# Antibody variants against a DUF4314 domain-containing protein

Our target is a DUF4314 domain-containing protein: MIDFTLVAKLKEQYPTGTRVQLIEMSDPYPVPPLTLGTIRLVDDIGQIHVRWDNGRTLPLNVVEDHFKTIK

We start from this antibody Fv, numbered sequentially along each chain: VH: QVQLVQSGAEVKKPGASVKVSCKASGYTFTNYAIHWVRQAPGQGLEWMGYIYPSNGPTKYAQNFQDRVTMTRDTSISTAYMELSRLRSDDTAVYYCARSDSRVSWTRQFDYWGQGTTVTVSS VL: DIVMSQSPSSLSASVGDRVTITCKSSQSLYHESLEINFLAWYQQKPGKSPKLLIYWASTRASGVPDRFSGSGSGTDFTLTISSLQPEDFATYYCQQYLKSFTFGQGTKLEIK

Computed backbone of the complex, before any changes:
């Protein structure tokens, strides 16, 4: 079940263009820790799509992945 | 209507393995993770791990990591839990339960199987 | 690992009583970005599988009577049954699902 209120909060918190740094990702082929990226969008199921500076596009999971916003 | 139906009771000797099945119906099997939880007689609930049925990734509780294997067969909407090197303190009821696998904040266990009693005795 | 502690371990109460069961986690279950607590409550009647009562600390699952309510945030949580019914005889478990999945040890509720 998708909670549209929570998705809307994430879209407001993580607008297009937000710079992020990955701390840790639970994927078997993760983006390396400390990689920088730029948020493209938050989709309708709450995944945070990132254009990583190393060319990867693996999305962030707001609950399971650790990242921080940067300037 | 969502249903998780588990295989029947098992009696095993120490050192053997047991494989419990959990057949899902009434929903899209690949949209939900299947968790396994056990309950020893008179005891509480102990989480063992989960499997994502769409592509098969698993996560196991540390206490079970070296003895448990979770698998699935998407063609028959069935998940399996195999526990090896059984010992008497593995005697328990083993439950399967589902959680949403697409939305990470809705991972509470909304439906459970009826449980499978596994008795390990010499 | 996040440790979950429930109190009391057991209690007896009469039909119509208001009962409360508490659950404490060793780490905060509050997610800042989502503004939810990853805490659930389950009911297990003797010989039956557990049934989800409450998720996100305070949201009732579908079909759960409104005499069941959850409250609390962070590390301290409460399940309240506002008017105990004979069918509420059960064991109640809290569960954190923020980091992995951990159950409290359970609270056995006996009806006098």
């Amino acid at each position: 079940m998708i909670d549209f209120t929570l998705v809307a909060k994430l879209k407001e918190q993580y607008p297009t263009g937000t710079r992020v740094q990955l701390i840790e990702m639970s994927d078997p082929y993760p983006v390396p820790p400390l990689t920088l990226g730029t948020i493209r969008l938050v989709d309708d199921i709450g995944q945070i799509h990132v254009r990583w500076d190393n060319g990867r596009t693996l999305p962030l999971n707001v609950v399971e992945d650790h990242f921080k916003t940067i300037k | 209507q969502v249903q998780l139906v588990q295989s029947g009771a098992e009696v095993k000797k120490p050192g053997a393995s047991v494989k419990v099945s959990c057949k899902a119906s009434g929903y899209t099997f690949t949209n939900y993770a299947i968790h396994w939880v056990r309950q020893a007689p008179g005891q509480g609930l102990e989480w063992m791990g989960y499997i994502y049925p769409s592509n098969g990734p698993t996560k196991y509780a540390q206490n079970f990591q070296d003895r448990v294997t979770m698998t699935r067969d998407t063609s028959i909407s069935t998940a399996y839990m195999e526990l090896s090197r059984l010992r008497s303190d593995d005697t328990a009821v083993y439950y399967c339960a589902r959680s949403d696998s697409r939305v990470s904040w809705t991972r509470q266990f909304d439906y459970w199987g009826q449980g499978t009693t596994v008795t390990v005795s010499s | 690992d996040i440790v979950m502690s429930q109190s009391p371990s057991s209690l007896s109460a009469s039909v119509g009583d208001r009962v409360t069961i508490t659950c404490k986690s060793s780490q905060s279950l509050y997610h800042e970005s989502l503004e939810i607590n990853f805490l659930a409550w389950y009911q297990q009647k003797p010989g039956k599988s557990p049934k989800l009562l409450i998720y996100w600390a305070s949201t009732r699952a579908s079909g759960v009577p409104d005499r069941f309510s959850g409250s609390g945030s962070g590390t301290d949580f409460t399940l309240t049954i506002s008017s105990l019914q004979p069918e509420d005889f059960a064991t109640y478990y809290c569960q954190q699902y923020l980091k992995s999945f951990t159950f409290g040890q359970g609270t056995k509720l006996e009806i006098k």

Every structure and binding effect here is a computed prediction, and none is measured.

## Heavy P57Y

The heavy P57Y mutant is likely to bind the target more avidly than our starting design. In CDR-H2, the proline makes no consistent contact, whereas tyrosine lies against target loop residues S26, D27 and P28. Light W56 loses touch with target L6, but the new aromatic packing presumably outweighs that. This becomes the running best.

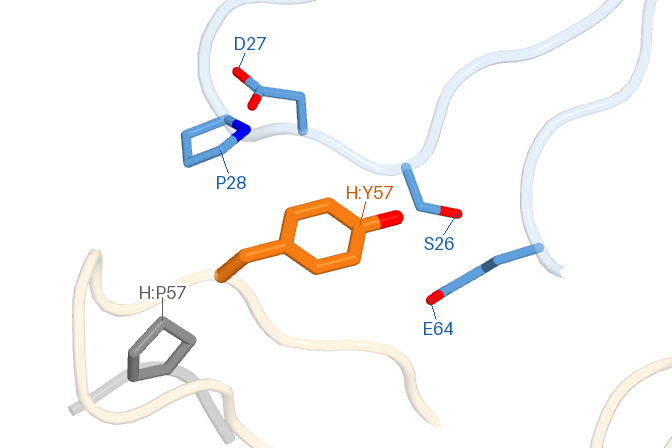
Heavy P57Y, with the old side chain gray, the new one orange, and target S26, D27, P28 and E64 blue. Here and below, any dashes link polar atoms that lie close in one sampled model; some don't hold up in repeat predictions, and the text doesn't count them.

## Light L98Y

Per the model, light L98Y probably lowers affinity for the target. Leucine and tyrosine both merely graze target V63 from CDR-L3, so the contacts don't tell us why. We keep leucine.

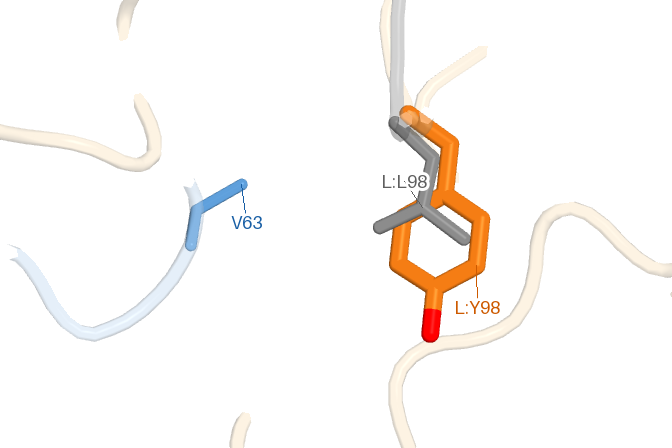
Light L98Y beside target V63.

## Heavy R107E

Heavy R107E versus the running best: predicted binding is far weaker. This CDR-H3 arginine forms a salt bridge with target E64, and with glutamate the model finds no reliable docking. Putting two negative charges together may be part of the trouble. Arginine stays.

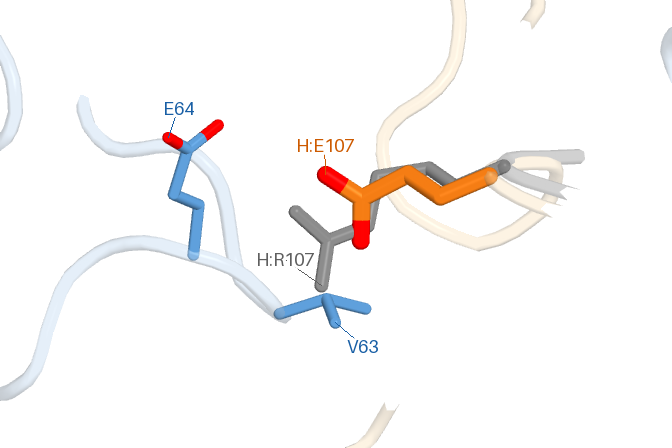
Heavy R107E, overlaid on the earlier design's pose, with target V63 and E64.

## Heavy R107L

The heavy R107L mutant is expected to bind much less avidly than the running best. Again, the complex cannot be placed with confidence. Leucine is uncharged, so repulsion cannot explain both results; perhaps a greasy side chain is also a poor neighbour for target E64. We leave this replacement behind.

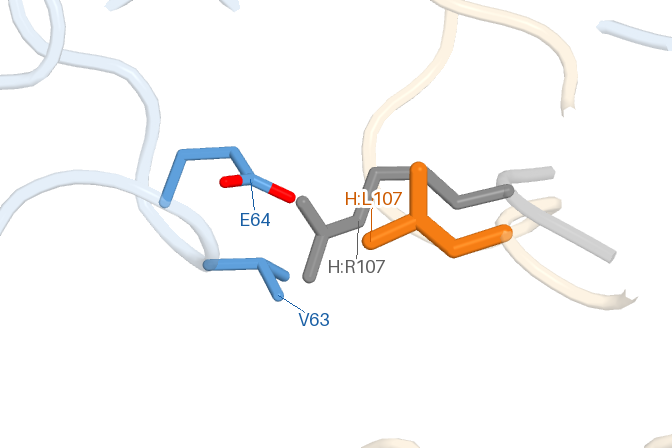
Heavy R107L near target V63 and E64.

## Heavy S104M

The model suggests that heavy S104M lowers affinity. This CDR-H3 serine rests against target V63, while the methionine mutant has no dependable binding arrangement. A long, flexible side chain may be hard to accommodate here, and we don't carry it forward.

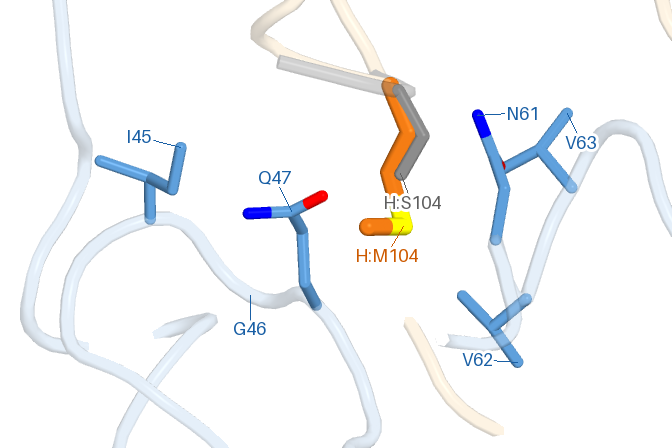
Heavy S104M among target I45, G46, Q47, N61, V62 and V63.

## Heavy S104P

Heavy S104P against the running best: far stronger predicted binding. Where serine meets only target V63, proline nestles against G46, N61 and V62. Two hydrogen bonds also appear, from heavy K59 to target S26 and from the heavy R102 backbone to target Q47.

Why might proline suit a place that methionine doesn't? Its ring is compact and restricts the backbone, so it plausibly fills the space while steadying the loop. This is our new running best.

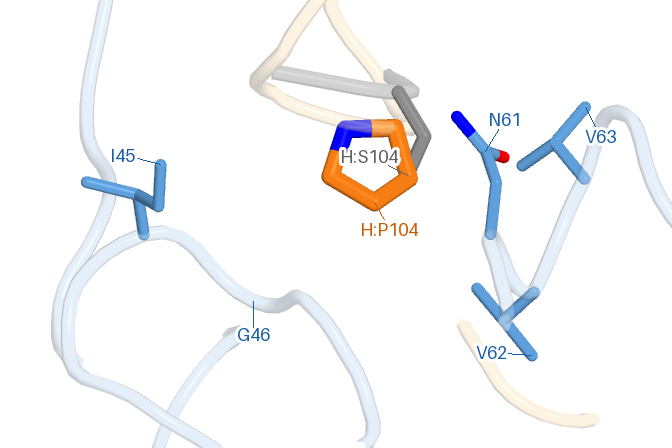
Heavy S104P with target I45, G46, N61, V62 and V63.

## Heavy T106S and light S33V

The mutant combining heavy T106S and light S33V is predicted to bind more avidly than the running best. In CDR-H3, serine keeps threonine's hydrogen bond to the target M1 backbone but gives up the packing on that residue. In CDR-L1, valine trades serine's hydrogen bonds to target Q13 and Y14 for packing against Q13. Meanwhile, light W56 regains target L6, and light H31 loses its hydrogen bond to the target V62 backbone.

Hydrogen bonds must compete with water, which may make these affordable losses. We can't credit either replacement alone, and both join the running best.

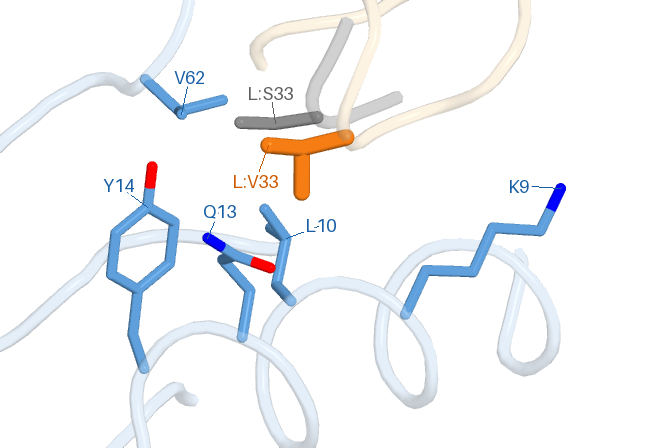
Light S33V with target K9, L10, Q13, Y14 and V62.

## Heavy V103W

According to the model, heavy V103W probably lowers affinity sharply. Valine, in CDR-H3, only brushes target M1 and I45; tryptophan presses against D3 and I45. Although hydrogen bonds appear elsewhere, heavy N55, K59 and R102 lose contacts with target P28, S26 and I45, respectively. The bulky ring seems to unsettle the surrounding fit, so we retain valine.

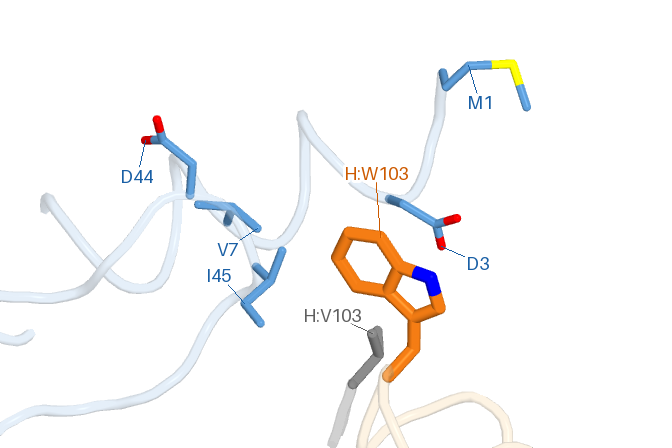
Heavy V103W with target M1, D3, V7, D44 and I45.

## Heavy Y52F and light L34E

Heavy Y52F plus light L34E versus the running best: much weaker computed binding. Beforehand, heavy Y52 in CDR-H2 hardly reaches target S26 and E64, while light L34 in CDR-L1 sits against target L10 and V62 and bonds through its backbone to K9. Afterwards, we have no trustworthy pose. A charge on that hydrophobic patch is a reasonable suspect, but we can't separate it from the lost tyrosine hydroxyl. We take neither replacement.

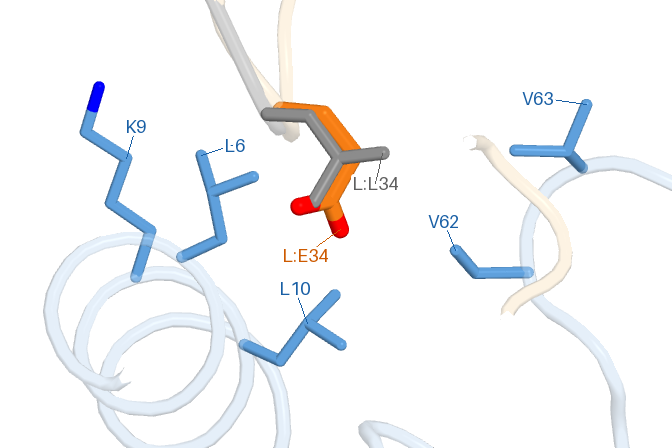
Light L34E, overlaid on the earlier design's pose, with target L6, K9, L10, V62 and V63.

## Heavy Y57A

We expect the heavy Y57A mutant to bind less avidly than the running best. Tyrosine spans target S26, D27 and P28, but alanine reaches only P28. Neighbouring heavy N55 and K59 also lose their contacts, and gains elsewhere apparently don't compensate. This supports the idea that a broad ring suits that loop, and tyrosine stays.

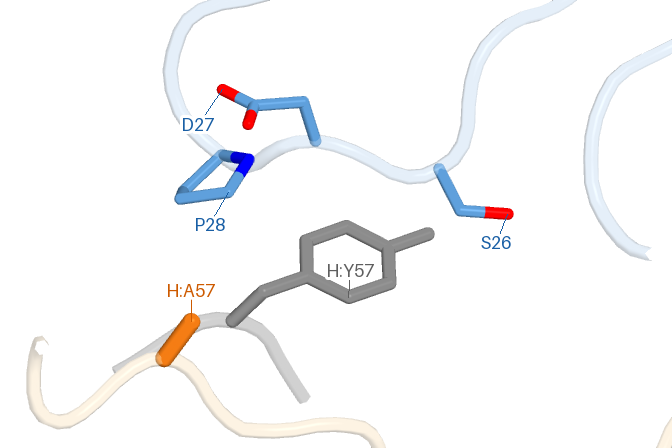
Heavy Y57A beside target S26, D27 and P28.

## Light F38D

In the model, light F38D probably causes a large drop in affinity. The CDR-L1 phenylalanine covers target V63, and the aspartate mutant yields no convincing complex. A small, charged group is presumably a poor partner for that nonpolar side chain. We keep phenylalanine.

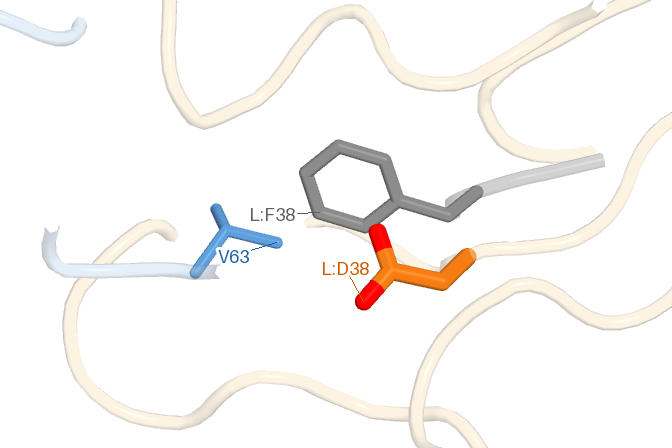
Light F38D next to target V63.

## Heavy R107N

Heavy R107N compared with the running best: about equivalent in predicted binding. Arginine leans on target V63 and pairs with E64, whereas asparagine just skims V63. So the salt bridge looks dispensable here, perhaps because heavy Y50 and K59 also engage target E64.

A neutral, polar side chain may be easier to tolerate than glutamate or leucine, though those mutants come from an earlier background. With no clear gain, we keep arginine.

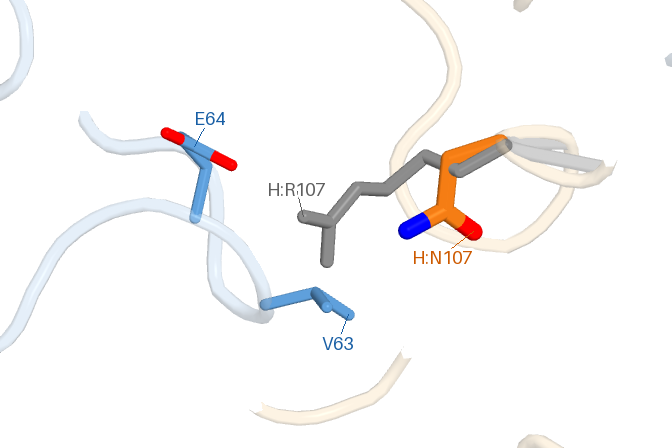
Heavy R107N with target V63 and E64.

## Heavy Y57K and heavy W105G

The mutant carrying heavy Y57K and W105G is predicted to bind far less avidly than the running best. Lysine still meets target S26 and P28 but misses D27. In CDR-H3, tryptophan contacts target D3, L6, V7, L10, I45 and G46 and hydrogen-bonds to the M1 backbone; glycine merely grazes V63. Heavy Y50 and K59 also lose their polar contacts.

Emptying the tryptophan's largely hydrophobic site is plausibly the bigger cost, although this pair can't establish that. Neither replacement goes forward.

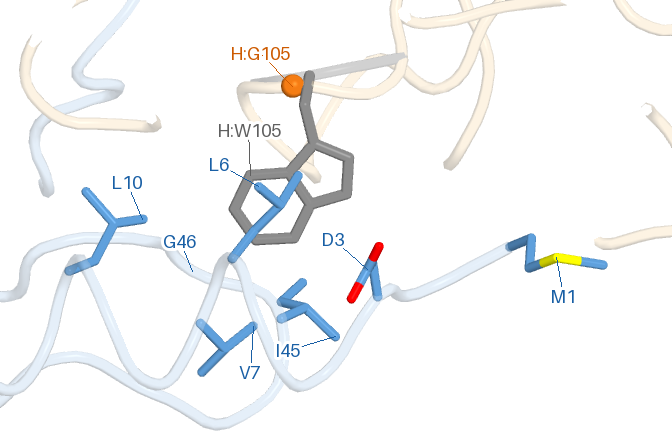
Heavy W105G with target M1, D3, L6, V7, L10, I45 and G46.

## Heavy P104T

Per the model, heavy P104T probably reduces affinity. Threonine makes new hydrogen bonds to the backbone of target I45 and G46, but of proline's packing against G46, N61, V62 and V63, it keeps only G46. Heavy K59 and S106 lose polar contacts too. Shape and rigidity appear to matter more here than added hydrogen bonds, so proline remains.

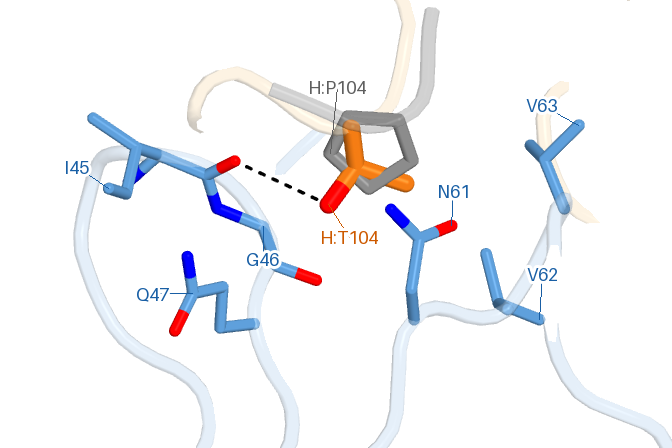
Heavy P104T among target I45, G46, Q47, N61, V62 and V63.

## Light L34A

Light L34A against the running best: far weaker modelled binding. Leucine bridges target L10 and V62, with a backbone hydrogen bond to K9; alanine contacts L6 instead. Light V33 picks up target V62, but heavy K59 loses its partners and heavy W105 loses target I45. Like the earlier pair containing glutamate, this suggests that the position needs a sizeable hydrophobic side chain. We keep leucine.

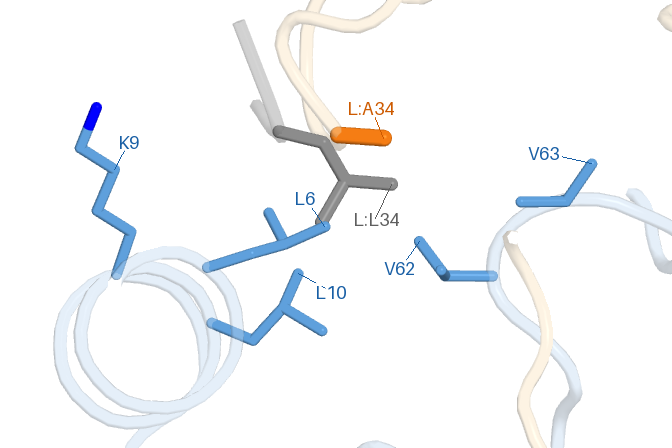
Light L34A with target L6, K9, L10, V62 and V63.

## Heavy Y50T and light H31Y

The mutant with heavy Y50T and light H31Y is expected to bind much less avidly than the running best. In CDR-H2, heavy Y50 hydrogen-bonds to target E64, while the shorter threonine makes no lasting contact, and heavy Y52 bonds to E64 instead. In CDR-L1, tyrosine keeps histidine's packing on target V62 and adds a hydrogen bond to its backbone, but light L34 loses its hold on that residue. Lost reach, crowding or both could be responsible, and we adopt neither replacement.

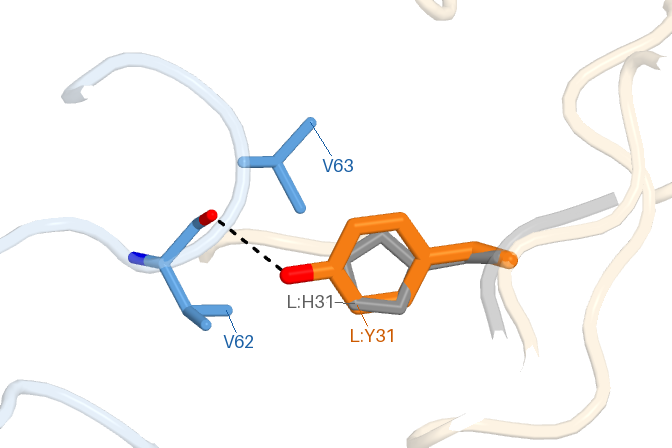
Light H31Y beside target V62 and V63.

## Heavy P57Y, S104P and T106S with light S33V

Our overall best carries these four replacements. Its interface is confidently modelled, and it is predicted to bind far more strongly than the starting design.

Here is its sequence: VH: QVQLVQSGAEVKKPGASVKVSCKASGYTFTNYAIHWVRQAPGQGLEWMGYIYPSNGYTKYAQNFQDRVTMTRDTSISTAYMELSRLRSDDTAVYYCARSDSRVPWSRQFDYWGQGTTVTVSS VL: DIVMSQSPSSLSASVGDRVTITCKSSQSLYHEVLEINFLAWYQQKPGKSPKLLIYWASTRASGVPDRFSGSGSGTDFTLTISSLQPEDFATYYCQQYLKSFTFGQGTKLEIK

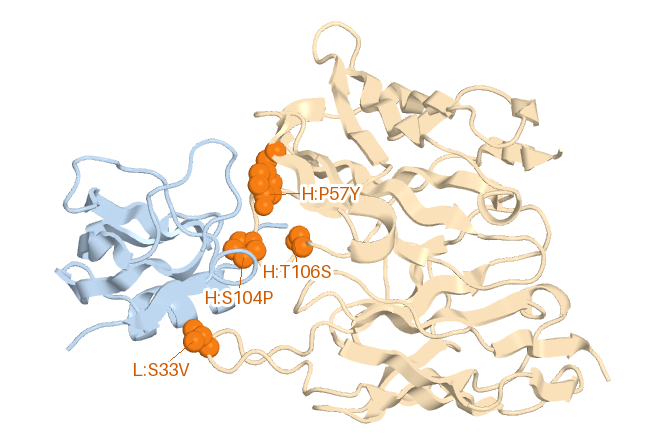
The whole final complex, with the target pale blue, the binder pale orange, and side chains that differ from the start as orange spheres.

So what does this target want? The predictions favor a hydrophobic centre: a large aromatic at heavy 105 against the target's L6, V7 and L10 helix face, leucine at light 34 across target L10 and V62, and phenylalanine at light 38 over target V63. They also favor a compact, rigid proline at heavy 104 and a broad tyrosine at heavy 57, along the target loop from S26 to P28.

Around that centre, the favored design offers target E64 polar partners in heavy Y50, K59 and R107, though asparagine serves about as well at heavy 107. Our evidence for heavy Y50, W105 and S106 and for light V33 is less direct, since they change only in pairs.

The predictions argue against shrinking the hydrophobic anchors or making them acidic, against glutamate or leucine at heavy 107, and against bulkier side chains at heavy 103, heavy 104 or light 98. They tend to reward a close fit over an extra hydrogen bond.